# Side-chain chemistry at a nanobody interface with Protein IncC-like

The site considered here on Protein IncC-like poses a problem of mixed chemistry. Its helices and adjoining loops present aliphatic and aromatic side chains alongside carboxylates, amides and hydroxyls. A binder has to cover the nonpolar surface while giving the neighbouring polar groups either a partner or continued access to water. All structures and binding outcomes described here are computed predictions, not measurements.

Target sequence: MKSLHIVNRKGGVGKTTIALHAAWYFAERYRVLFLELDDQRNASSVLQEHAGDLVTSDLLSGPVTIPSLDGPGIRLIAADDDIKKHENAQLIVENLSENVDRAGESYDLCVIDSGPSSSSLNLAPLFFATHALAPIAVHEFSVQGIKTLLRSIIGAKQSYNQDLDFLGLLPNLFVASRPSHQAAMEQIMAEVGTTLLFPGYVSSRQGYEDAVTNREPVWKENKTASRTAGKEIRFVLDKIEQRLWNGADQ

Starting nanobody sequence: EVQLVESGGGLVQAGGSLRLSCAASGFSFRISRAYWYRQAPGKQRVVVASINGNGRKDYSNSVKGRFTISRDNAKNTVYLQMNSLKPEDTAVYYCARTSIEGFEPIIHWGQGTQVTVSS

Predicted structure:
Amino acid sequence: MKSLHIVNRKGGVGKTTIALHAAWYFAERYRVLFLELDDQRNASSVLQEHAGDLVTSDLLSGPVTIPSLDGPGIRLIAADDDIKKHENAQLIVENLSENVDRAGESYDLCVIDSGPSSSSLNLAPLFFATHALAPIAVHEFSVQGIKTLLRSIIGAKQSYNQDLDFLGLLPNLFVASRPSHQAAMEQIMAEVGTTLLFPGYVSSRQGYEDAVTNREPVWKENKTASRTAGKEIRFVLDKIEQRLWNGADQ
Amino acid sequence: EVQLVESGGGLVQAGGSLRLSCAASGFSFRISRAYWYRQAPGKQRVVVASINGNGRKDYSNSVKGRFTISRDNAKNTVYLQMNSLKPEDTAVYYCARTSIEGFEPIIHWGQGTQVTVSS
């Protein structure tokens, strides 16, 4: 099974929108396990019809059997209030990794949504995931924040999870007509170089917000703006798919 | 306190075999990647083999096909089977393992074991 960790320590980067659309896109063809680590539970409010009886703290506490899917679709493991009671990083990583690995007989992809929680739990998948993607908000990034995130990713990869394929920083909430956003993109490229940037971006678009409200992917909406958003996000997700199954060995 | 203790080093003739062991105490490592490094006289310490918790193995080109890394999680021990030994394999061999504290990786090193391969 592949696992895609959508990681950032900062809120407001649009991480949940990307994670939701990844789950919707891949669930058309794959059995997708959606693991929510964000204690604000933004993704579970959208995906609640896919929830079973298991919650994230169950996976943190010990071995579990996640019920299988009969075909392509989504199973949600929603965050719960008890995740904050887990403080031992080594045990968190071990229990979560073993449960995700066990689910690989029943699922093709695990999408891991970690948000701006008050805990460092959002870093746990760096120690066991197969792939990581880091959305950054173009309008309010900080160079130091990006470097700190990259240090965590590179450190976990080099010292523990060498097989981790870091797909790069994904520019999000981009407004191409704004000179300040263009300048921010140039600064990101200058500071981190092109090898750490994901080859694509996601714009700030109403269609993505409407998709979350309507609980459906943006490409199912019939508005012209939603068709443009759908082409944009599918281009990004297609490149992610190539790295997941058709990319270089990692 | 985490301790790693290497054993199984010694003097061996070229073409011979040795089996190194690395026993961990003070912490149970289940899924972390374990490493064997070596340091030849006057050179930097370099990785020769690694194994992750799922049993996936990686080797440097200089030892691939001759060395085999393995692990026994019940004994908290990692092994390096070294076959077809060459004089250039002469080095101090170190075991390294990583724990996670506060979601920061902490690398633990053993004291090293000497391997000497005579021509």

Residues are numbered sequentially along each chain, not by an antibody convention. In the starting design, CDR3 lays Ile100, Phe103 and Pro105 around the target's Phe127. CDR1 reaches from the target's Gln90 and Glu94 to its Tyr160 loop, and CDR2 meets the target's Asp163. Each mutant is built on and compared with the template, meaning the best design so far, which is initially the starting nanobody.

## Mutant 1: Asn52His

In this model, Asn52His appears to leave the nanobody worse at binding the target. Asn52, in CDR2, forms a hydrogen bond with the target's Asp163, whereas the mutant cannot be placed reliably on the target. Histidine can also donate a hydrogen bond, but its larger ring may not reproduce the geometry of the amide. The swap is dropped.

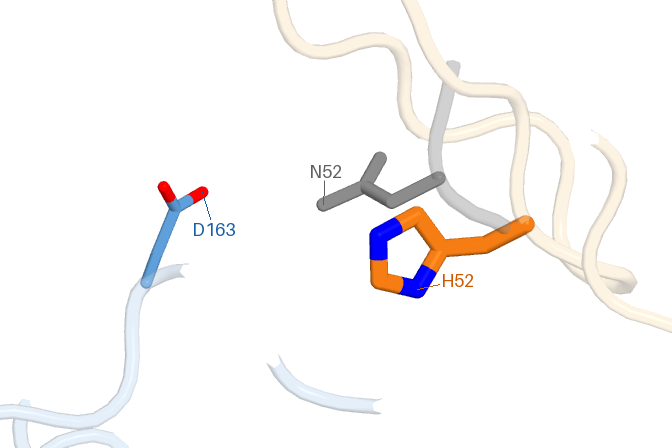
Asn52His beside the target's Asp163, with the old side chain in gray, the new one in orange and the target in blue. Throughout, dashed lines are the polar contacts of just the one model drawn; the discussion ignores those that don't recur across predictions.

## Mutant 2: Ile31Val+Ser99Gly+Pro105Val

Following Ile31Val+Ser99Gly+Pro105Val, the nanobody is predicted to bind far less tightly. In the template, Ile31 of CDR1 rests against the target's Val93, Glu94 and Tyr160. In CDR3, Ser99 grazes the target's Gln90, and Pro105 meets its Phe127 and Ser159. The mutant has no dependable bound arrangement. It shortens a contacting side chain and loosens the CDR3 backbone at the same time, so the loss cannot be assigned to one swap. The template stands.

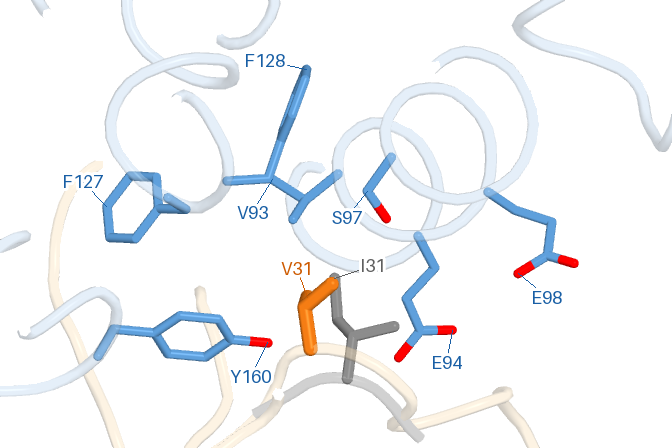
Ile31Val among target residues including Val93, Glu94 and Tyr160.

## Mutant 3: Ile31Ala+Ile100Leu+Pro105Val

For the Ile31Ala+Ile100Leu+Pro105Val mutant, the predicted strength of binding shrinks sharply. The template's Ile100 lies against the target's Gln90, Val93, Phe127 and Tyr160 and makes a backbone hydrogen bond to Gln90. Ile31 and Pro105 cover overlapping parts of that surface, so the swaps reshape one patch from several sides. The new contacts are too uncertain to read, and the individual effects cannot be separated. None of the swaps is kept from this mutant.

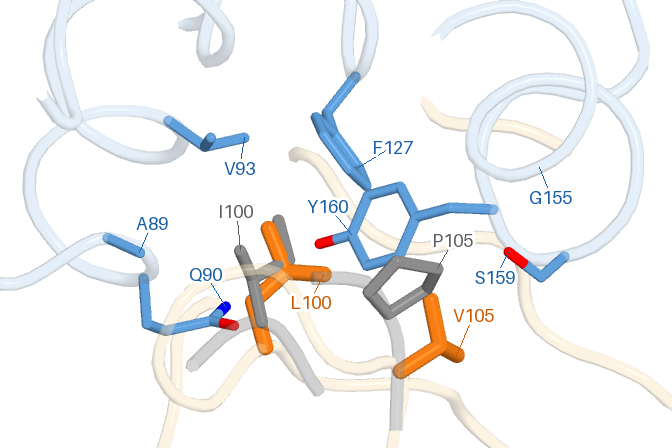
Ile100Leu and Pro105Val with the target's Gln90, Val93, Phe127, Ser159 and Tyr160.

## Mutant 4: Ser32Asn+Ile100Val+Gly102Gln

Ser32Asn+Ile100Val+Gly102Gln is expected to give a poorer binder than the template. Before the swaps, Ser32 of CDR1 touches the target's Tyr160 and forms a backbone hydrogen bond with it, while Gly102 of CDR3 skims the target's Ala89. Afterwards, no trustworthy placement emerges. Valine may underfill the space occupied by Ile100, or the larger amides may crowd their surroundings, but neither explanation is isolated. The template is unchanged.

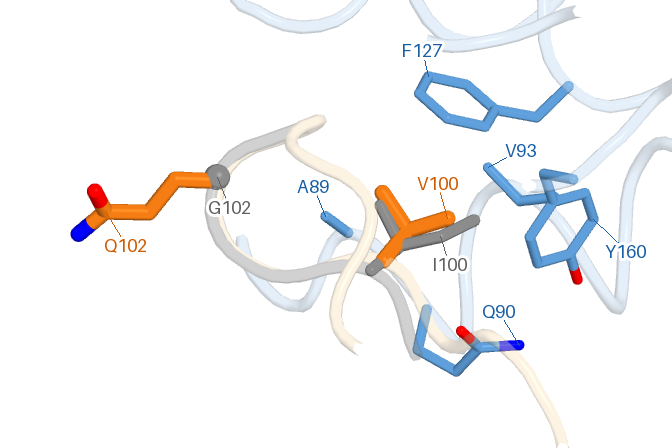
Ile100Val and Gly102Gln with the target's Ala89, Gln90, Val93, Phe127 and Tyr160.

## Mutant 5: Ile31Leu+Ser32Tyr+Pro105Ala

As a variant of the template, Ile31Leu+Ser32Tyr+Pro105Ala is predicted to be a much weaker binder. Ile31 and Ser32 both adjoin the target's Tyr160, where altered branching and an added aromatic ring could be hard to accommodate. Alanine also removes the proline ring that meets the target's Phe127 and Ser159. These remain possibilities, because the mutant's position on the target is unresolved. The set is discarded.

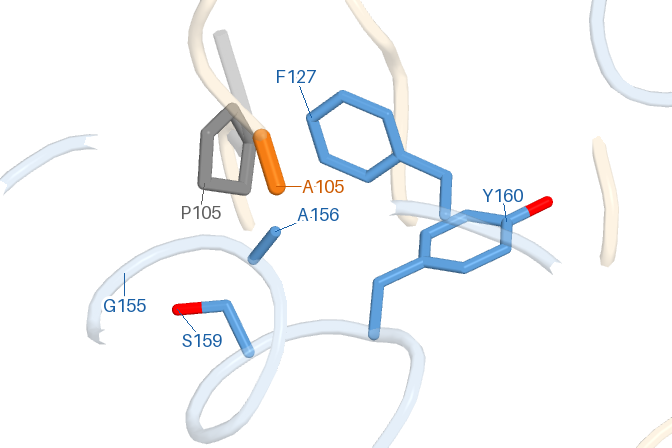
Pro105Ala near the target's Phe127, Ser159 and Tyr160.

## Mutant 6: Arg33Ile

In this model, Arg33Ile appears to leave the nanobody better at binding the target. Arg33, in CDR1, touches the target's Gln162 and forms a salt bridge with Asp163. Isoleucine gives up that bridge and lies against the target's Ser159, Tyr160 and Gln162. A compact hydrocarbon beside the tyrosine may be worth more than an ion pair that requires ordering and partly desolvating a long side chain.

Other contacts shift too. The binder's Arg30 gains a hydrogen bond to the target's Ser97 and a salt bridge with Asp101, and the binder's Asn52 replaces Tyr35 as a hydrogen-bond partner of the target's Gln162. This mutant becomes the template.

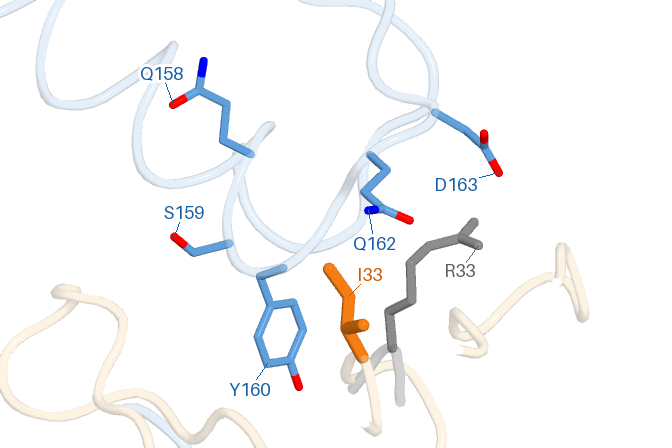
Arg33Ile with the target's Ser159, Tyr160, Gln162 and Asp163.

## Mutant 7: Ile100Leu

Following Ile100Leu, the nanobody is predicted to bind more tightly. In this background, both isomers contact the target's Ala89, Val93, Phe127 and Tyr160 and make the backbone hydrogen bond to Gln90, so their partners do not explain the gain. Moving the branch one carbon outward may improve the fit.

Elsewhere, the binder's Arg30 gains a salt bridge with the target's Glu94, and Ile31 gains contact with the target's Val93. The target's Ser159 loses its contact with the binder's Ile33 and its hydrogen bond with Thr98. Leu100 joins Ile33 in the template, showing that a swap from an unfavorable combination, here mutant 3, can help in another setting.

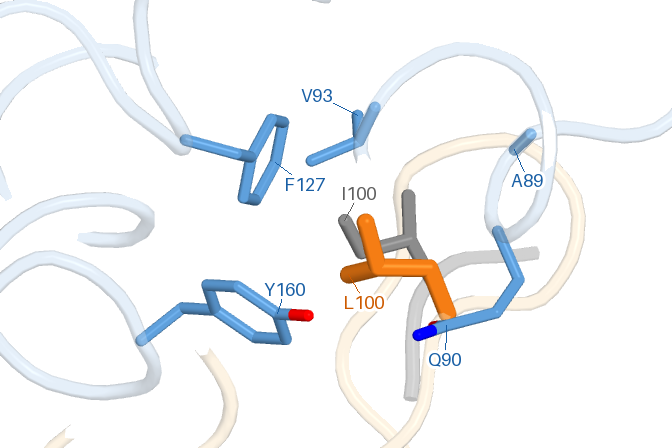
Ile100Leu among the target's Ala89, Gln90, Val93, Phe127 and Tyr160.

## Mutant 8: Pro105Val

For the Pro105Val mutant, the computed strength of binding shrinks. Pro105 touches the target's Ser159 in this template, and valine touches both Ser159 and Tyr160. However, the binder's Ser28 loses a backbone hydrogen bond to the target's Gln90, Arg30 loses its bridge to the target's Glu94, and Phe103 parts from the target's Ile92. Proline restricts backbone rotation, so these scattered losses suggest that it helps shape CDR3 and seat the whole binder. Proline stays.

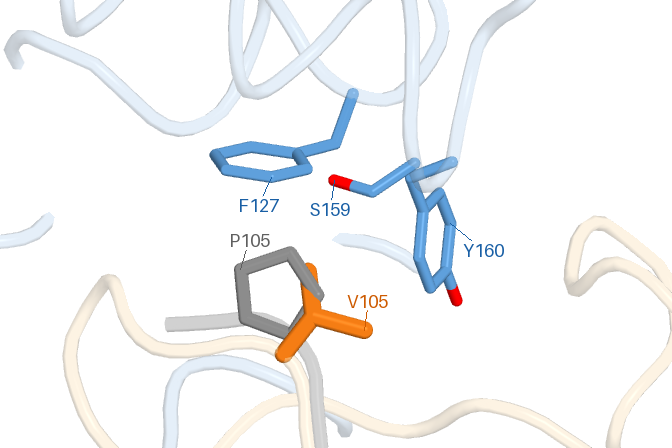
Pro105Val beside the target's Phe127, Ser159 and Tyr160.

## Mutant 9: Ile107Leu

Ile107Leu is expected to give a binder on par with the template. Neither side chain at this CDR3 position makes lasting contact with the target, which plausibly explains the tolerance. The binder's Ser28 loses its bond to the target's Gln90, and Ile31 leaves the target's Val93, without evident cost. The template keeps Ile107.

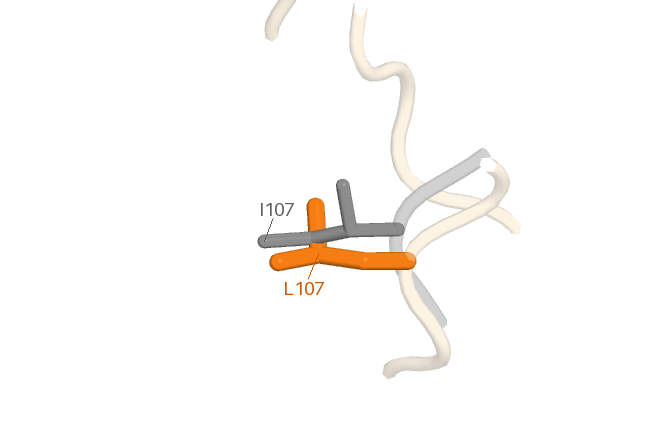
Ile107Leu, with no target residue near enough to be drawn.

## Mutant 10: Ile31Val

As a variant of the template, Ile31Val is predicted to be a weaker binder. Isoleucine spans the target's Val93 and Tyr160, whereas valine, one carbon smaller, reaches only Tyr160. The binder also loses the bond from Ser28 to the target's Gln90 and the contact of Phe103 with the target's Leu121. Valine may fill the space between helix and loop less completely. Ile31 is retained.

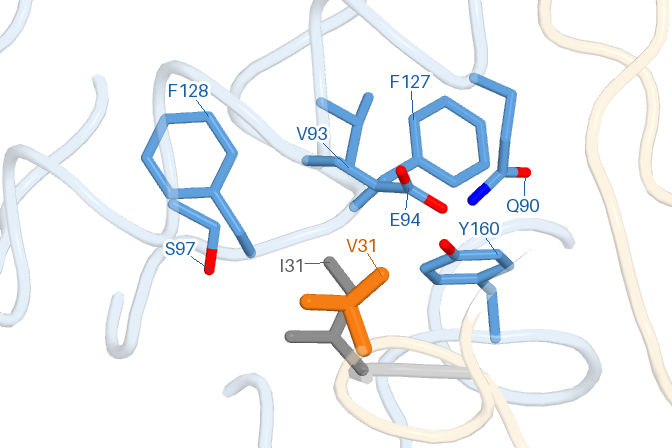
Ile31Val with target residues including Val93, Phe127 and Tyr160.

## Mutant 11: Asn54Arg+Thr98His+Leu100Asn

In this model, Asn54Arg+Thr98His+Leu100Asn appears to leave the nanobody far worse at binding the target. In the template, Asn54 of CDR2 hydrogen-bonds to the target's Asp163, Thr98 of CDR3 leans on its Tyr160, and Leu100 covers the patch around its Val93 and Phe127. The mutant yields no credible complex. Burying a polar amide in place of leucine is a likely penalty, although the bulkier arginine and histidine could also contribute. None is carried forward.

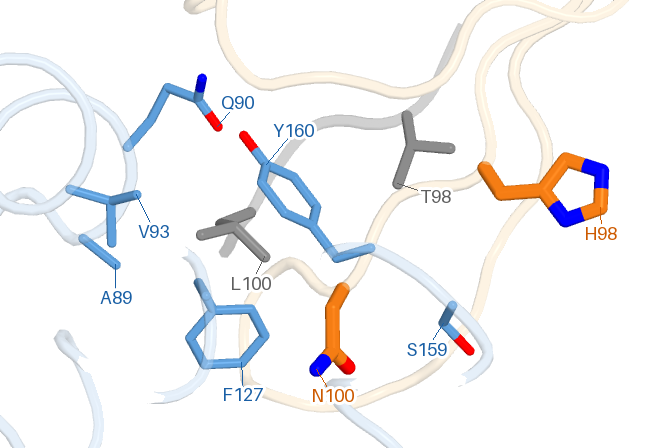
Leu100Asn and Thr98His, laid onto the template's pose, with the target's Val93, Phe127 and Tyr160.

## Mutant 12: Ser28Asn+Ser99Gly+Gly102Asp

Following Ser28Asn+Ser99Gly+Gly102Asp, the nanobody is predicted to bind more tightly. In CDR1, the backbone hydrogen bond from Ser28 to the target's Gln90 gives way to a glancing contact between Asn28 and the target's Glu94. Like their predecessors, Gly99 only brushes the target's Gln90 and Tyr160, and Asp102 its Ala89.

The gains lie elsewhere. The binder's Phe27 now meets the target's Leu91 and Glu94, and Arg30 settles against the target's Ser97, although Ile31 loses touch with the target's Val93. The swaps may act indirectly by adjusting the loops, and none can be credited alone. All three enter the template.

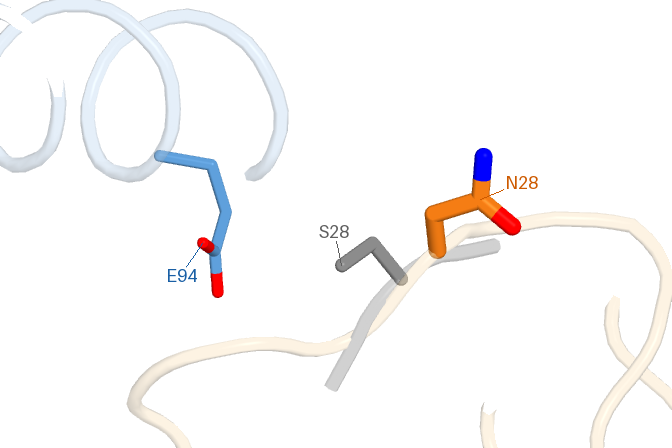
Ser28Asn beside the target's Glu94.

## Mutant 13: Pro105Thr

For the Pro105Thr mutant, the modelled strength of binding falls steeply. Pro105 lies against the target's Phe127 and Ser159 in this template, while the threonine mutant cannot be positioned with any certainty. Like valine, threonine removes the ring's backbone constraint, and it may pay a further price for bringing a hydroxyl toward an aromatic surface. The template keeps proline.

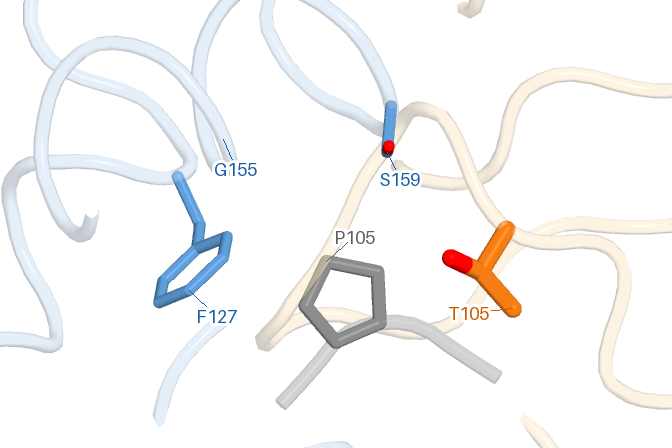
Pro105Thr, laid onto the template's pose, with the target's Phe127, Gly155 and Ser159.

## Mutant 14: Ile31Val+Ala34Gly+Pro105Val

Ile31Val+Ala34Gly+Pro105Val is expected to give a poorer binder than the template. Val31 still touches the target's Tyr160 but lacks the backbone hydrogen bond that Ile31 makes to the target's Glu94. Position 105 keeps the target's Ser159 and trades Phe127 for Tyr160, while position 34 in CDR1 has no persistent contact before or after. The binder's Phe27 and Arg30 also lose, respectively, their contact and salt bridge with the target's Glu94, and Leu100 no longer rests against the target's Gln90. Each valine swap is unfavorable alone in an earlier template, but the effect of Ala34Gly is unknown. The set is dropped.

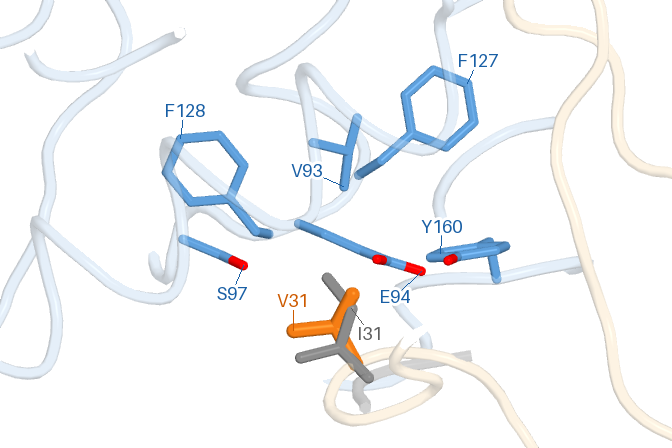
Ile31Val with target residues including Val93, Glu94 and Tyr160.

## Mutant 15: Ile31Val

As a variant of the present template, Ile31Val is predicted to be a weaker binder. Valine preserves both the backbone hydrogen bond to the target's Glu94 and the contact with Tyr160, and the only loss is the close fit of the binder's Arg30 against the target's Ser97. The contacts explain little here, although poorer filling of space would fit both this result and mutant 10. Ile31 stays.

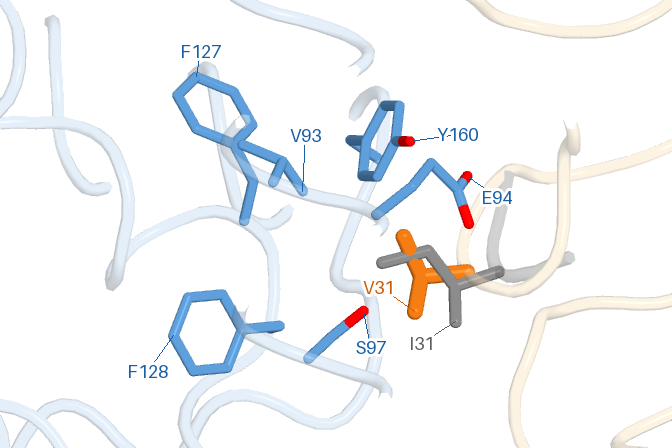
Ile31Val with target residues including Glu94, Ser97 and Tyr160.

## Ser28Asn+Arg33Ile+Ser99Gly+Ile100Leu+Gly102Asp

The best design overall is mutant 12, which carries these five swaps. It is predicted to bind far better than the starting nanobody, and its interface is modelled with confidence.

Final sequence: EVQLVESGGGLVQAGGSLRLSCAASGFNFRISIAYWYRQAPGKQRVVVASINGNGRKDYSNSVKGRFTISRDNAKNTVYLQMNSLKPEDTAVYYCARTGLEDFEPIIHWGQGTQVTVSS

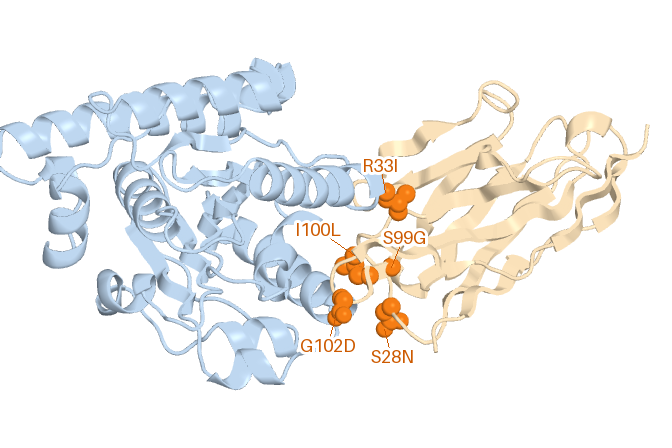
The whole final complex, with the target in pale blue, the binder in pale orange and the side chains that differ from the start as orange spheres.

The predictions favor a closely fitted nonpolar core over the target's Val93, Phe127 and Tyr160. In the binder, single swaps support leucine over isoleucine at 100, isoleucine over valine at 31, isoleucine over arginine at 33, and proline at 105. The binder's Phe103, never varied, spreads its ring across target residues including Ile92, Leu121 and Phe127, while the small Ser32 and Thr98 flank the target's Tyr160.

Around this core, the favored design gives the target's acidic groups polar partners. Its Arg30 pairs with the target's Glu94 and Asp101, and its Asn52, Asn54 and Arg56 converge on the target's Asp163. The peripheral Asn28, Gly99 and Asp102 of the binder are supported only as a set, and position 107 accepts leucine or isoleucine. The predictions argue against shortening Ile31, replacing Pro105 or placing histidine at 52. On the weaker evidence of combined swaps, they also discourage added bulk at 32 or 98 and a smaller or polar side chain at 100.